# A nanobody against a Palleronia DUF1127 protein

The surface this nanobody covers is made of helices and a short connecting loop, with hydrophobic side chains lying among acidic ones. It belongs to a DUF1127 domain-containing protein from Palleronia. Every structure and binding outcome here comes from a prediction model, and none is measured.

Target sequence: MAALTDIRFDTSIIARTRTAIRTHLARRAEYNRVYNELARMSQRDLDDIGVARGNIDAIAREAAAGY

Starting nanobody: QVQLQESGGGLVQPGGSLRLSCAASGLTSRPLPMSWYRQAPGKERELVATTIGSTGSTQYADSVKGRFTISRDNAKNTVSLQMNSLKPEDTAVYYCNLFVLGRGRLQSYWGQGTQVTVSS

Here is the predicted structure of the unmutated complex.
């Protein structure tokens, strides 16, 4: 059997890991951006754009999922 | 030059059904929530139903739960509202609303409205 000290690194594994980290950070940043923009709006502003305050989290999650 | 085209309104008897449809053209980004609002004469506009996106989350006003169903077709940027067991109190102009996240900006678009009248 191959010993654990005979570990081989694949540059594609490193690149995929870096991309996954960048994607996670971008999604978190987009979530925070959308959430904060909506959360600071008045109730009147939210009503005018068709957003219920209770839906802000779900909207921010959906925006982030597009990354 | 986003354009929303609502259709499907009309006159029905109490207990009847209608299906509203709203098709969007000119969008440069996917809409996040797609919603239906209504406004009866002398009343404030109220949220009827919303569907937020690919997660399938939906919300309904208490007065329509169990009777109305919202659905969306993301490929066609179309949102629909199936209205069953209609009551006279459902009489209103129904508006579709799309909330779109543009390049760093939040944009909301409203249709012109379609009349729904529930009367004997």
């Amino acid at each position: 059997m191959a010993a654990l000290t005979d570990i081989r690194f694949d540059t594609s594994i490193i690149a995929r890991t870096r991309t996954a980290i960048r994607t996670h950070l971008a999604r978190r940043a987009e979530y925070n951006r959308v959430y904060n923009e909506l959360a600071r709006m008045s109730q009147r502003d939210l009503d005018d754009i068709g957003v219920a305050r209770g839906n802000i989290d779900a909207i921010a999650r959906e925006a982030a999922a597009g990354y | 030059q986003v354009q929303l085209q609502e259709s499907g309104g009309g006159l029905v008897q109490p207990g009847g059904s209608l299906r509203l449809s709203c098709a969007a053209s000119g969008l440069t980004s996917r809409p996040l929530p797609m919603s239906w609002y209504r406004q009866a004469p002398g009343k404030e506009r109220e949220l009827v139903a919303t569907t937020i996106g690919s997660t399938g989350s939906t919300q309904y006003a208490d007065s329509v739960k169990g009777r109305f169903t919202i659905s969306r077709d993301n490929a066609k940027n179309t949102v629909s509202l199936q209205m069953n067991s209609l009551k006279p109190e459902d009489t209103a102009v129904y508006y579709c609303n799309l909330f779109v996240l543009g390049r760093g900006r939040l944009q909301s678009y409203w249709g012109q409205g379609t009349q729904v009248t529930v009367s004997s």

Residues are numbered sequentially along each chain, with no antibody numbering scheme. All mutations are in the binder, and each trial is built on and compared with the best design so far.

## Trial 1: What does P33M do?

The predicted effect is strongly positive, and the mutation is kept. In CDR1, Pro33 rests against the target's Ile59, whereas Met33 also reaches target Val51. The longer, flexible side chain probably covers this hydrophobic patch more fully. The binder's Leu106 also gains contact with target Val34.

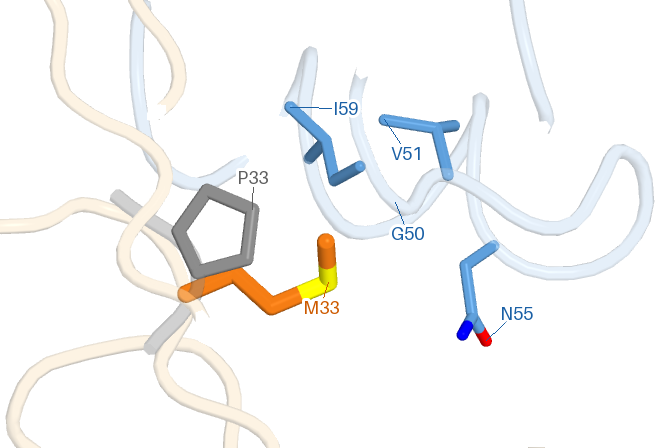
P33M beside target Val51 and Ile59, with the old side chain gray, the new one orange and the target's residues blue. Only one of the repeated predictions is pictured each time, with dashes for its possible hydrogen bonds; the text follows the consensus of the predictions, so the two can differ.

## Trial 2: How does M33Q/S54R/T55D fare?

It comes out ahead in the prediction, and all three mutations carry forward. Gln33 trades methionine's hydrophobic contacts for a hydrogen bond to the backbone of target Gly50. In CDR2, Ser54 only grazes target Glu62, while Arg54 forms a salt bridge and a backbone hydrogen bond with it, and also bonds to the target's Ala65 backbone. Binder position 55 makes no lasting contact before or after. The new polar pairings may explain the gain, but no mutation is tested alone.

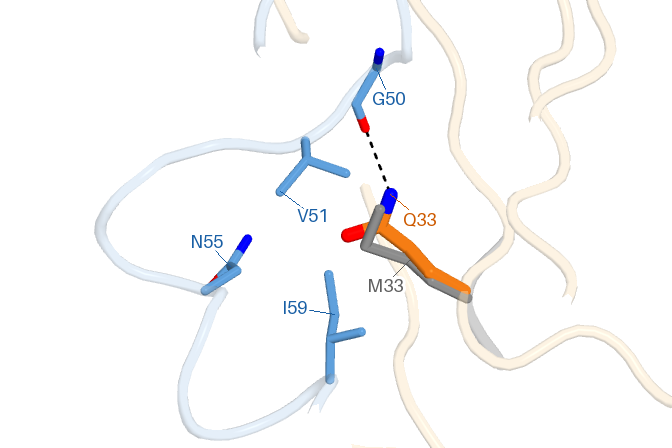
M33Q near target Gly50, Val51 and Ile59.

## Trial 3: What happens with L32Y?

The design is far less likely to bind, by the model. Leu32 in CDR1 lies against the target's Ile59, Glu62 and Ala63, but Tyr32 finds no stable contact. The binder's Ile52 also loses target Ile59, suggesting that the ring is too bulky here and unsettles the nearby fit.

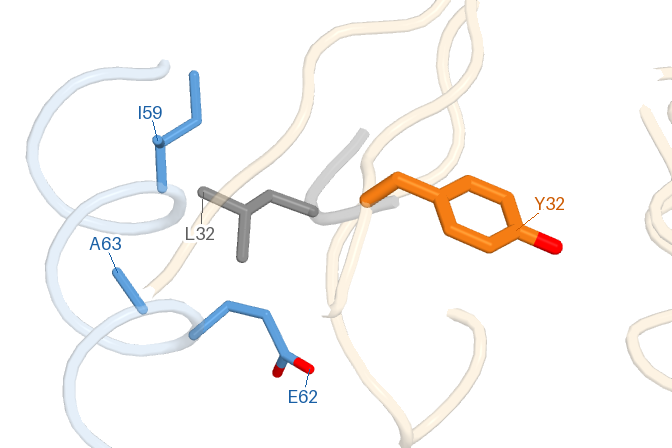
L32Y with target Ile59, Glu62 and Ala63.

## Trial 4: What comes of I52L/N97T/S108M?

This variant is far inferior by the score. Beforehand, Ile52 in CDR2 sits on the target's Asn55, Ala58 and Ile59. In CDR3, Asn97 brushes target Ile49 and Gly50, and Ser108 hydrogen-bonds to the Ile49 backbone. The model cannot place the mutant reliably, so there are no new contacts to explain the drop.

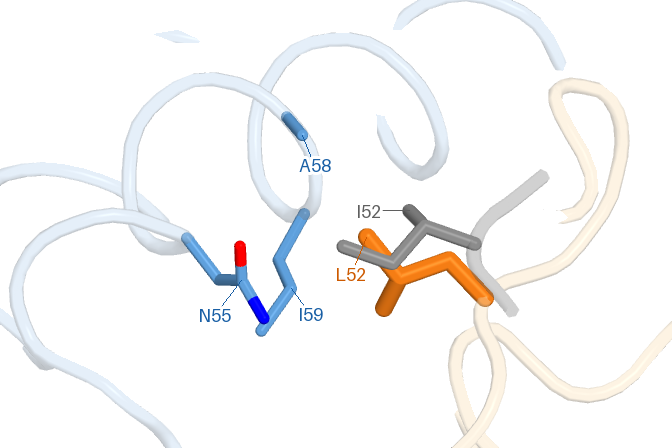
I52L with target Asn55, Ala58 and Ile59.

## Trial 5: Where does I52L/N97Y/L106K land?

It lands far behind in the prediction, again without a trustworthy binding arrangement. Leu106 in CDR3 had nestled against the target's Val34, Glu37 and Leu38, a partly hydrophobic site that may not suit lysine. The other two mutations could equally be responsible.

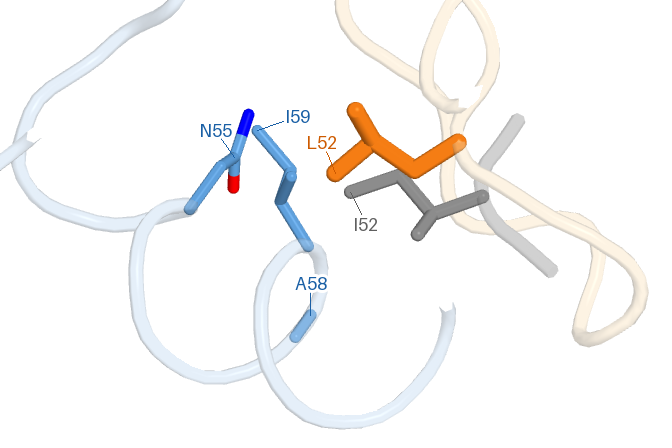
I52L near target Asn55, Ala58 and Ile59.

## Trial 6: How does the model judge I52L/Q59W/L106Q?

The predicted effect is strongly negative. Leu52 touches target Ala58 and Glu62, giving up Asn55 and Ile59. Trp59 in CDR2 loses glutamine's hydrogen bond to target Asn55, and Gln106 only skims the patch leucine covered. Target Glu62 also loses its salt bridge to binder Arg54 and now lies near the like-charged binder Asp55. I52L recurs in three poor variants, which casts suspicion on it without isolating it.

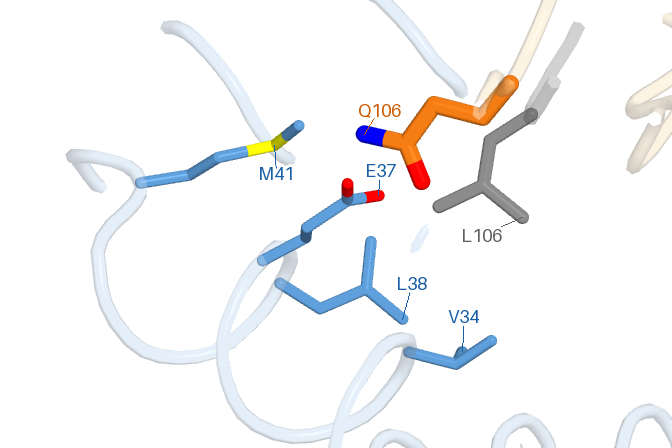
L106Q beside target Val34, Glu37, Leu38 and Met41.

## Trial 7: What does L106H change?

It makes the design less likely to bind, by the model. His106 hydrogen-bonds to target Glu37 and touches Met41 and Ile49, but gives up leucine's contacts with Val34 and Leu38. The new bond apparently does not make up for that hydrophobic fit.

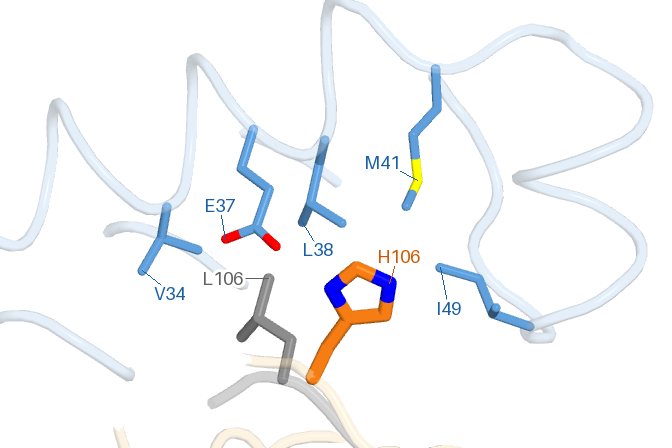
L106H among target Val34, Glu37, Leu38, Met41 and Ile49.

## Trial 8: What is the effect of S108P?

The predicted effect is negative. Pro108 still leans on target Ile49, but with neither a hydroxyl nor a backbone NH it cannot donate serine's hydrogen bond. The binder's Phe99 also loses target Leu38, so the rigid ring may shift CDR3 as well.

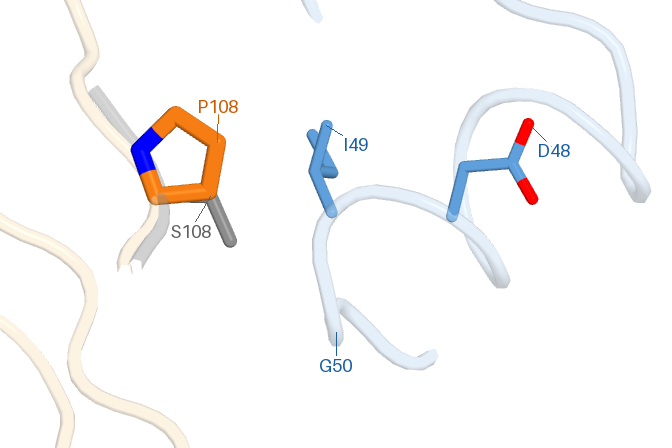
S108P next to target Asp48, Ile49 and Gly50.

## Trial 9: How does G104E compare?

It is inferior by the score. Gly104 in CDR3 hydrogen-bonds through its backbone to target Arg33, whereas Glu104 hardly meets that arginine despite their opposite charges. Glycine's flexibility may be what allows the bond. New contacts between binder Arg30 and target Glu62 do not offset the change.

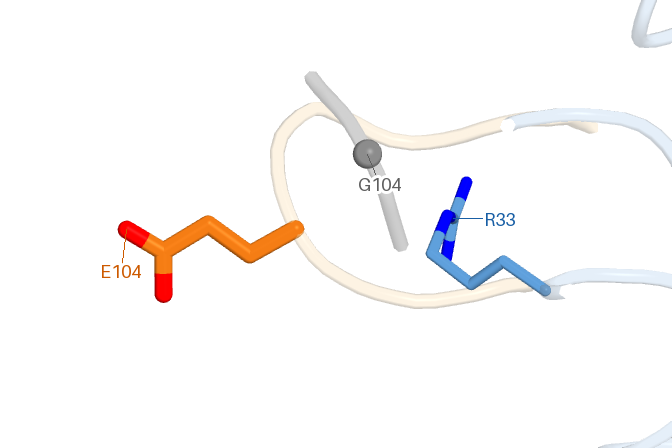
G104E beside target Arg33.

## Trial 10: What follows from S35N/F99L/L106Y?

The design falls far behind in the prediction. In CDR1, Asn35 bonds to the backbone of target Gly50, which serine only brushed. Tyr106 keeps leucine's contacts, adds target Met41 and hydrogen-bonds to Glu37. In CDR3, however, Phe99 had spanned the target's Leu38, Ile49, Val51 and Ile59, and Leu99 retains only Ile59. Binder Leu32, Arg45 and Leu101 lose contacts too, so the local gains may come at the expense of the overall fit.

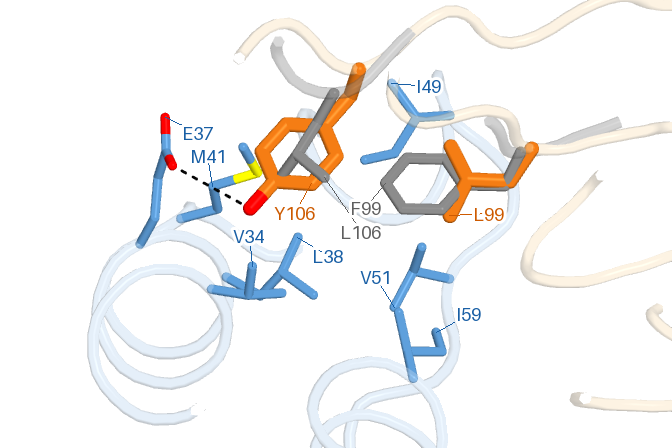
L106Y and F99L with target Val34, Glu37, Leu38, Ile49 and Ile59.

## Trial 11: How does G104P/L106I/S108T turn out?

It is much less likely to bind, by the model, which settles on no dependable complex. The mutations replace CDR3 residues that held the target's Arg33, Leu38 and Ile49. Proline and two beta-branched residues could restrict the loop's shape, though there are no contacts to confirm this.

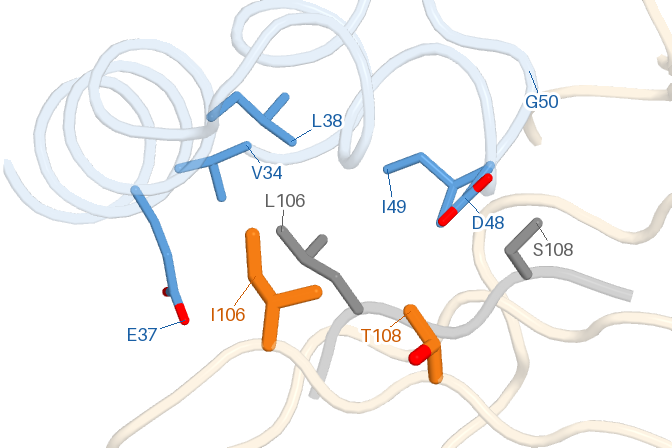
L106I and S108T near target Val34, Leu38 and Ile49.

## Trial 12: What does F99L/G102I/Q107K do?

The result is superior by the score and becomes the best design so far. Leu99 keeps target Val51 and Ile59 but releases Leu38 and Ile49, while binder Leu106 loses target Val34 and Glu37. CDR3 positions 102 and 107 make no persistent contact before or after, so the contacts do not explain the gain. F99L also appears in trial 10, so its value may depend on the mutations accompanying it.

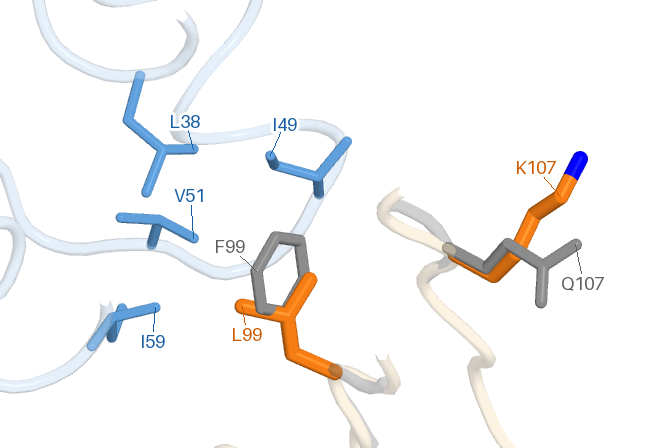
F99L and Q107K, with target Leu38, Ile49, Val51 and Ile59.

## Trial 13: How does R30Y/L32K/Q59F fare?

It comes out behind in the prediction. Tyr30 in CDR1 loses arginine's salt bridge to target Glu62, and Phe59 cannot make glutamine's hydrogen bond to target Asn55. Lys32 preserves leucine's contacts with target Glu62 and Ala63. The lost polar pairings are a plausible cause.

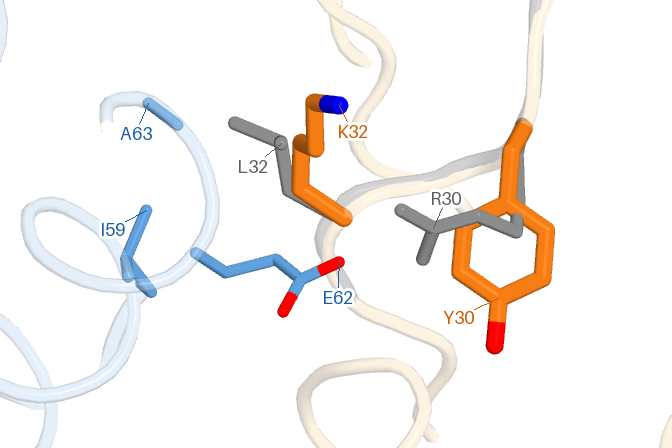
L32K and R30Y near target Glu62 and Ala63.

## Trial 14: What happens with L99N?

The predicted effect is negative. Asn99 bonds to the backbone of target Ile49 but leaves Val51 and Ile59, which leucine covered. This suggests that hydrophobic coverage matters more here than an added hydrogen bond.

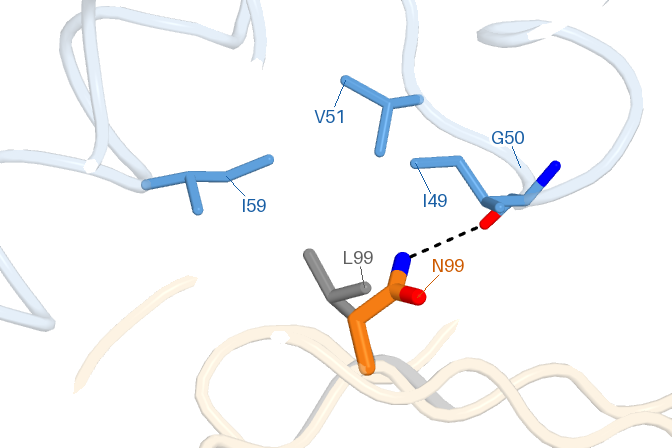
L99N among target Ile49, Val51 and Ile59.

## Trial 15: What comes of T50R/R54P/L99I?

The variant is inferior by the score. In CDR2, Thr50 had just grazed target Asn55, and Arg50 now bonds to the target's Gly50 backbone. Pro54, though, forfeits both the salt bridge and the backbone hydrogen bond to target Glu62, and Ile99 keeps target Val51 without reaching Ile59. Either loss could outweigh the new bond.

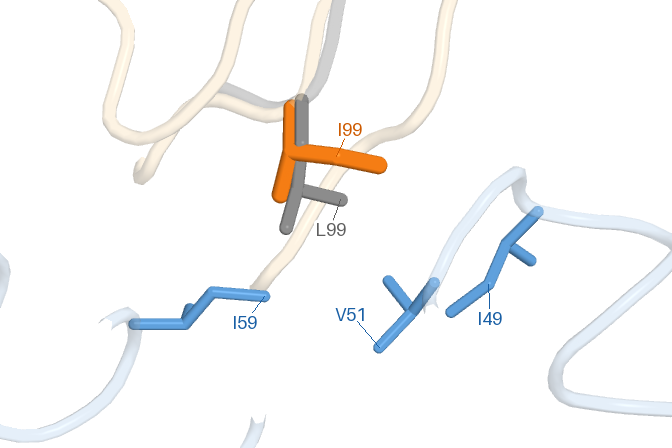
L99I with target Ile49, Val51 and Ile59.

## Trial 16: Where does L32N/N97R/L99V land?

It ends up far behind in the prediction. Asn32 keeps target Glu62 but loses Ala63, and the shorter Val99 keeps target Val51 but misses Ile59. Arg97 presses on target Ile49 and Gly50, which asparagine only brushed, and bonds to the Asp48 backbone. Meanwhile, the binder's framework residues Tyr37 and Arg45 lose their bonds to the target backbone, perhaps crowded out by the long Arg97.

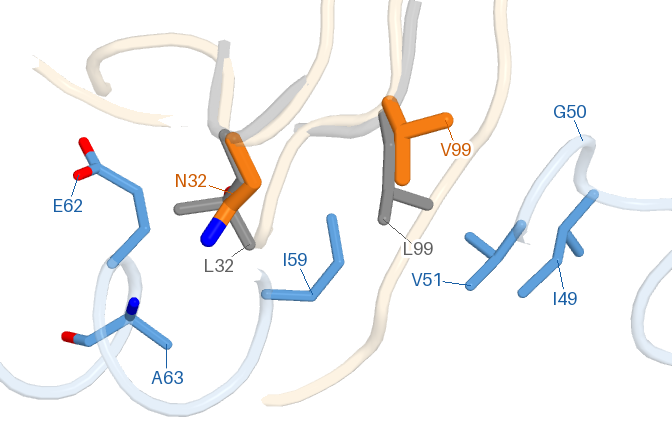
L32N and L99V with target Val51, Ile59, Glu62 and Ala63.

## What do the predictions favor against this target?

The best design overall comes from trial 12 and carries P33Q/S54R/T55D/F99L/G102I/Q107K relative to the start. It is far ahead of the starting nanobody in the prediction, with a confidently modelled interface.

Final nanobody: QVQLQESGGGLVQPGGSLRLSCAASGLTSRPLQMSWYRQAPGKERELVATTIGRDGSTQYADSVKGRFTISRDNAKNTVSLQMNSLKPEDTAVYYCNLLVLIRGRLKSYWGQGTQVTVSS

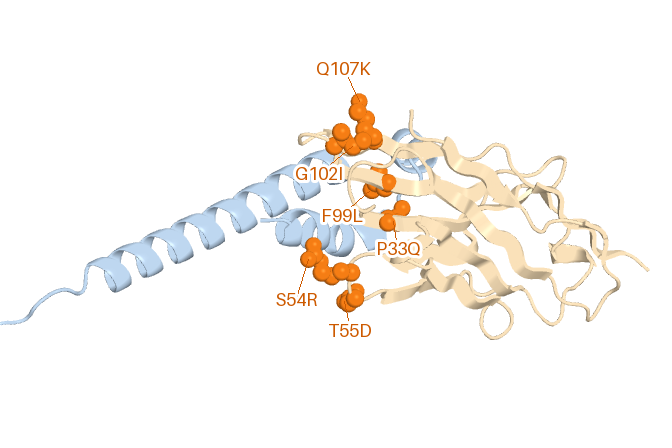
The whole final complex, with the target pale blue, the binder pale orange and side chains that differ from the start as orange spheres.

The predictions favor hydrogen bonds to the target's backbone from Asp47 to Gly50, supplied by binder Gln33, Tyr37, Arg45, Ser108 and Trp110. They also favor binder arginines at 30 and 54 facing target Glu62, glutamine at 59 for target Asn55, and a flexible glycine at 104 beside target Arg33.

The hydrophobic surface appears to suit medium-sized aliphatic side chains. Binder Ile52 and Leu99 share target Ile59, with Leu99 also covering Val51. Binder Leu32 and Leu101 meet target Ala63, and binder Leu106 meets target Leu38.

Single mutations argue against tyrosine at binder position 32, asparagine at 99, glutamate at 104, histidine at 106 and proline at 108. Changes at 52 and 97 also fare poorly, though only combinations test them. Above all, the predictions discourage giving up hydrophobic contact at 99 or 106 for an extra hydrogen bond.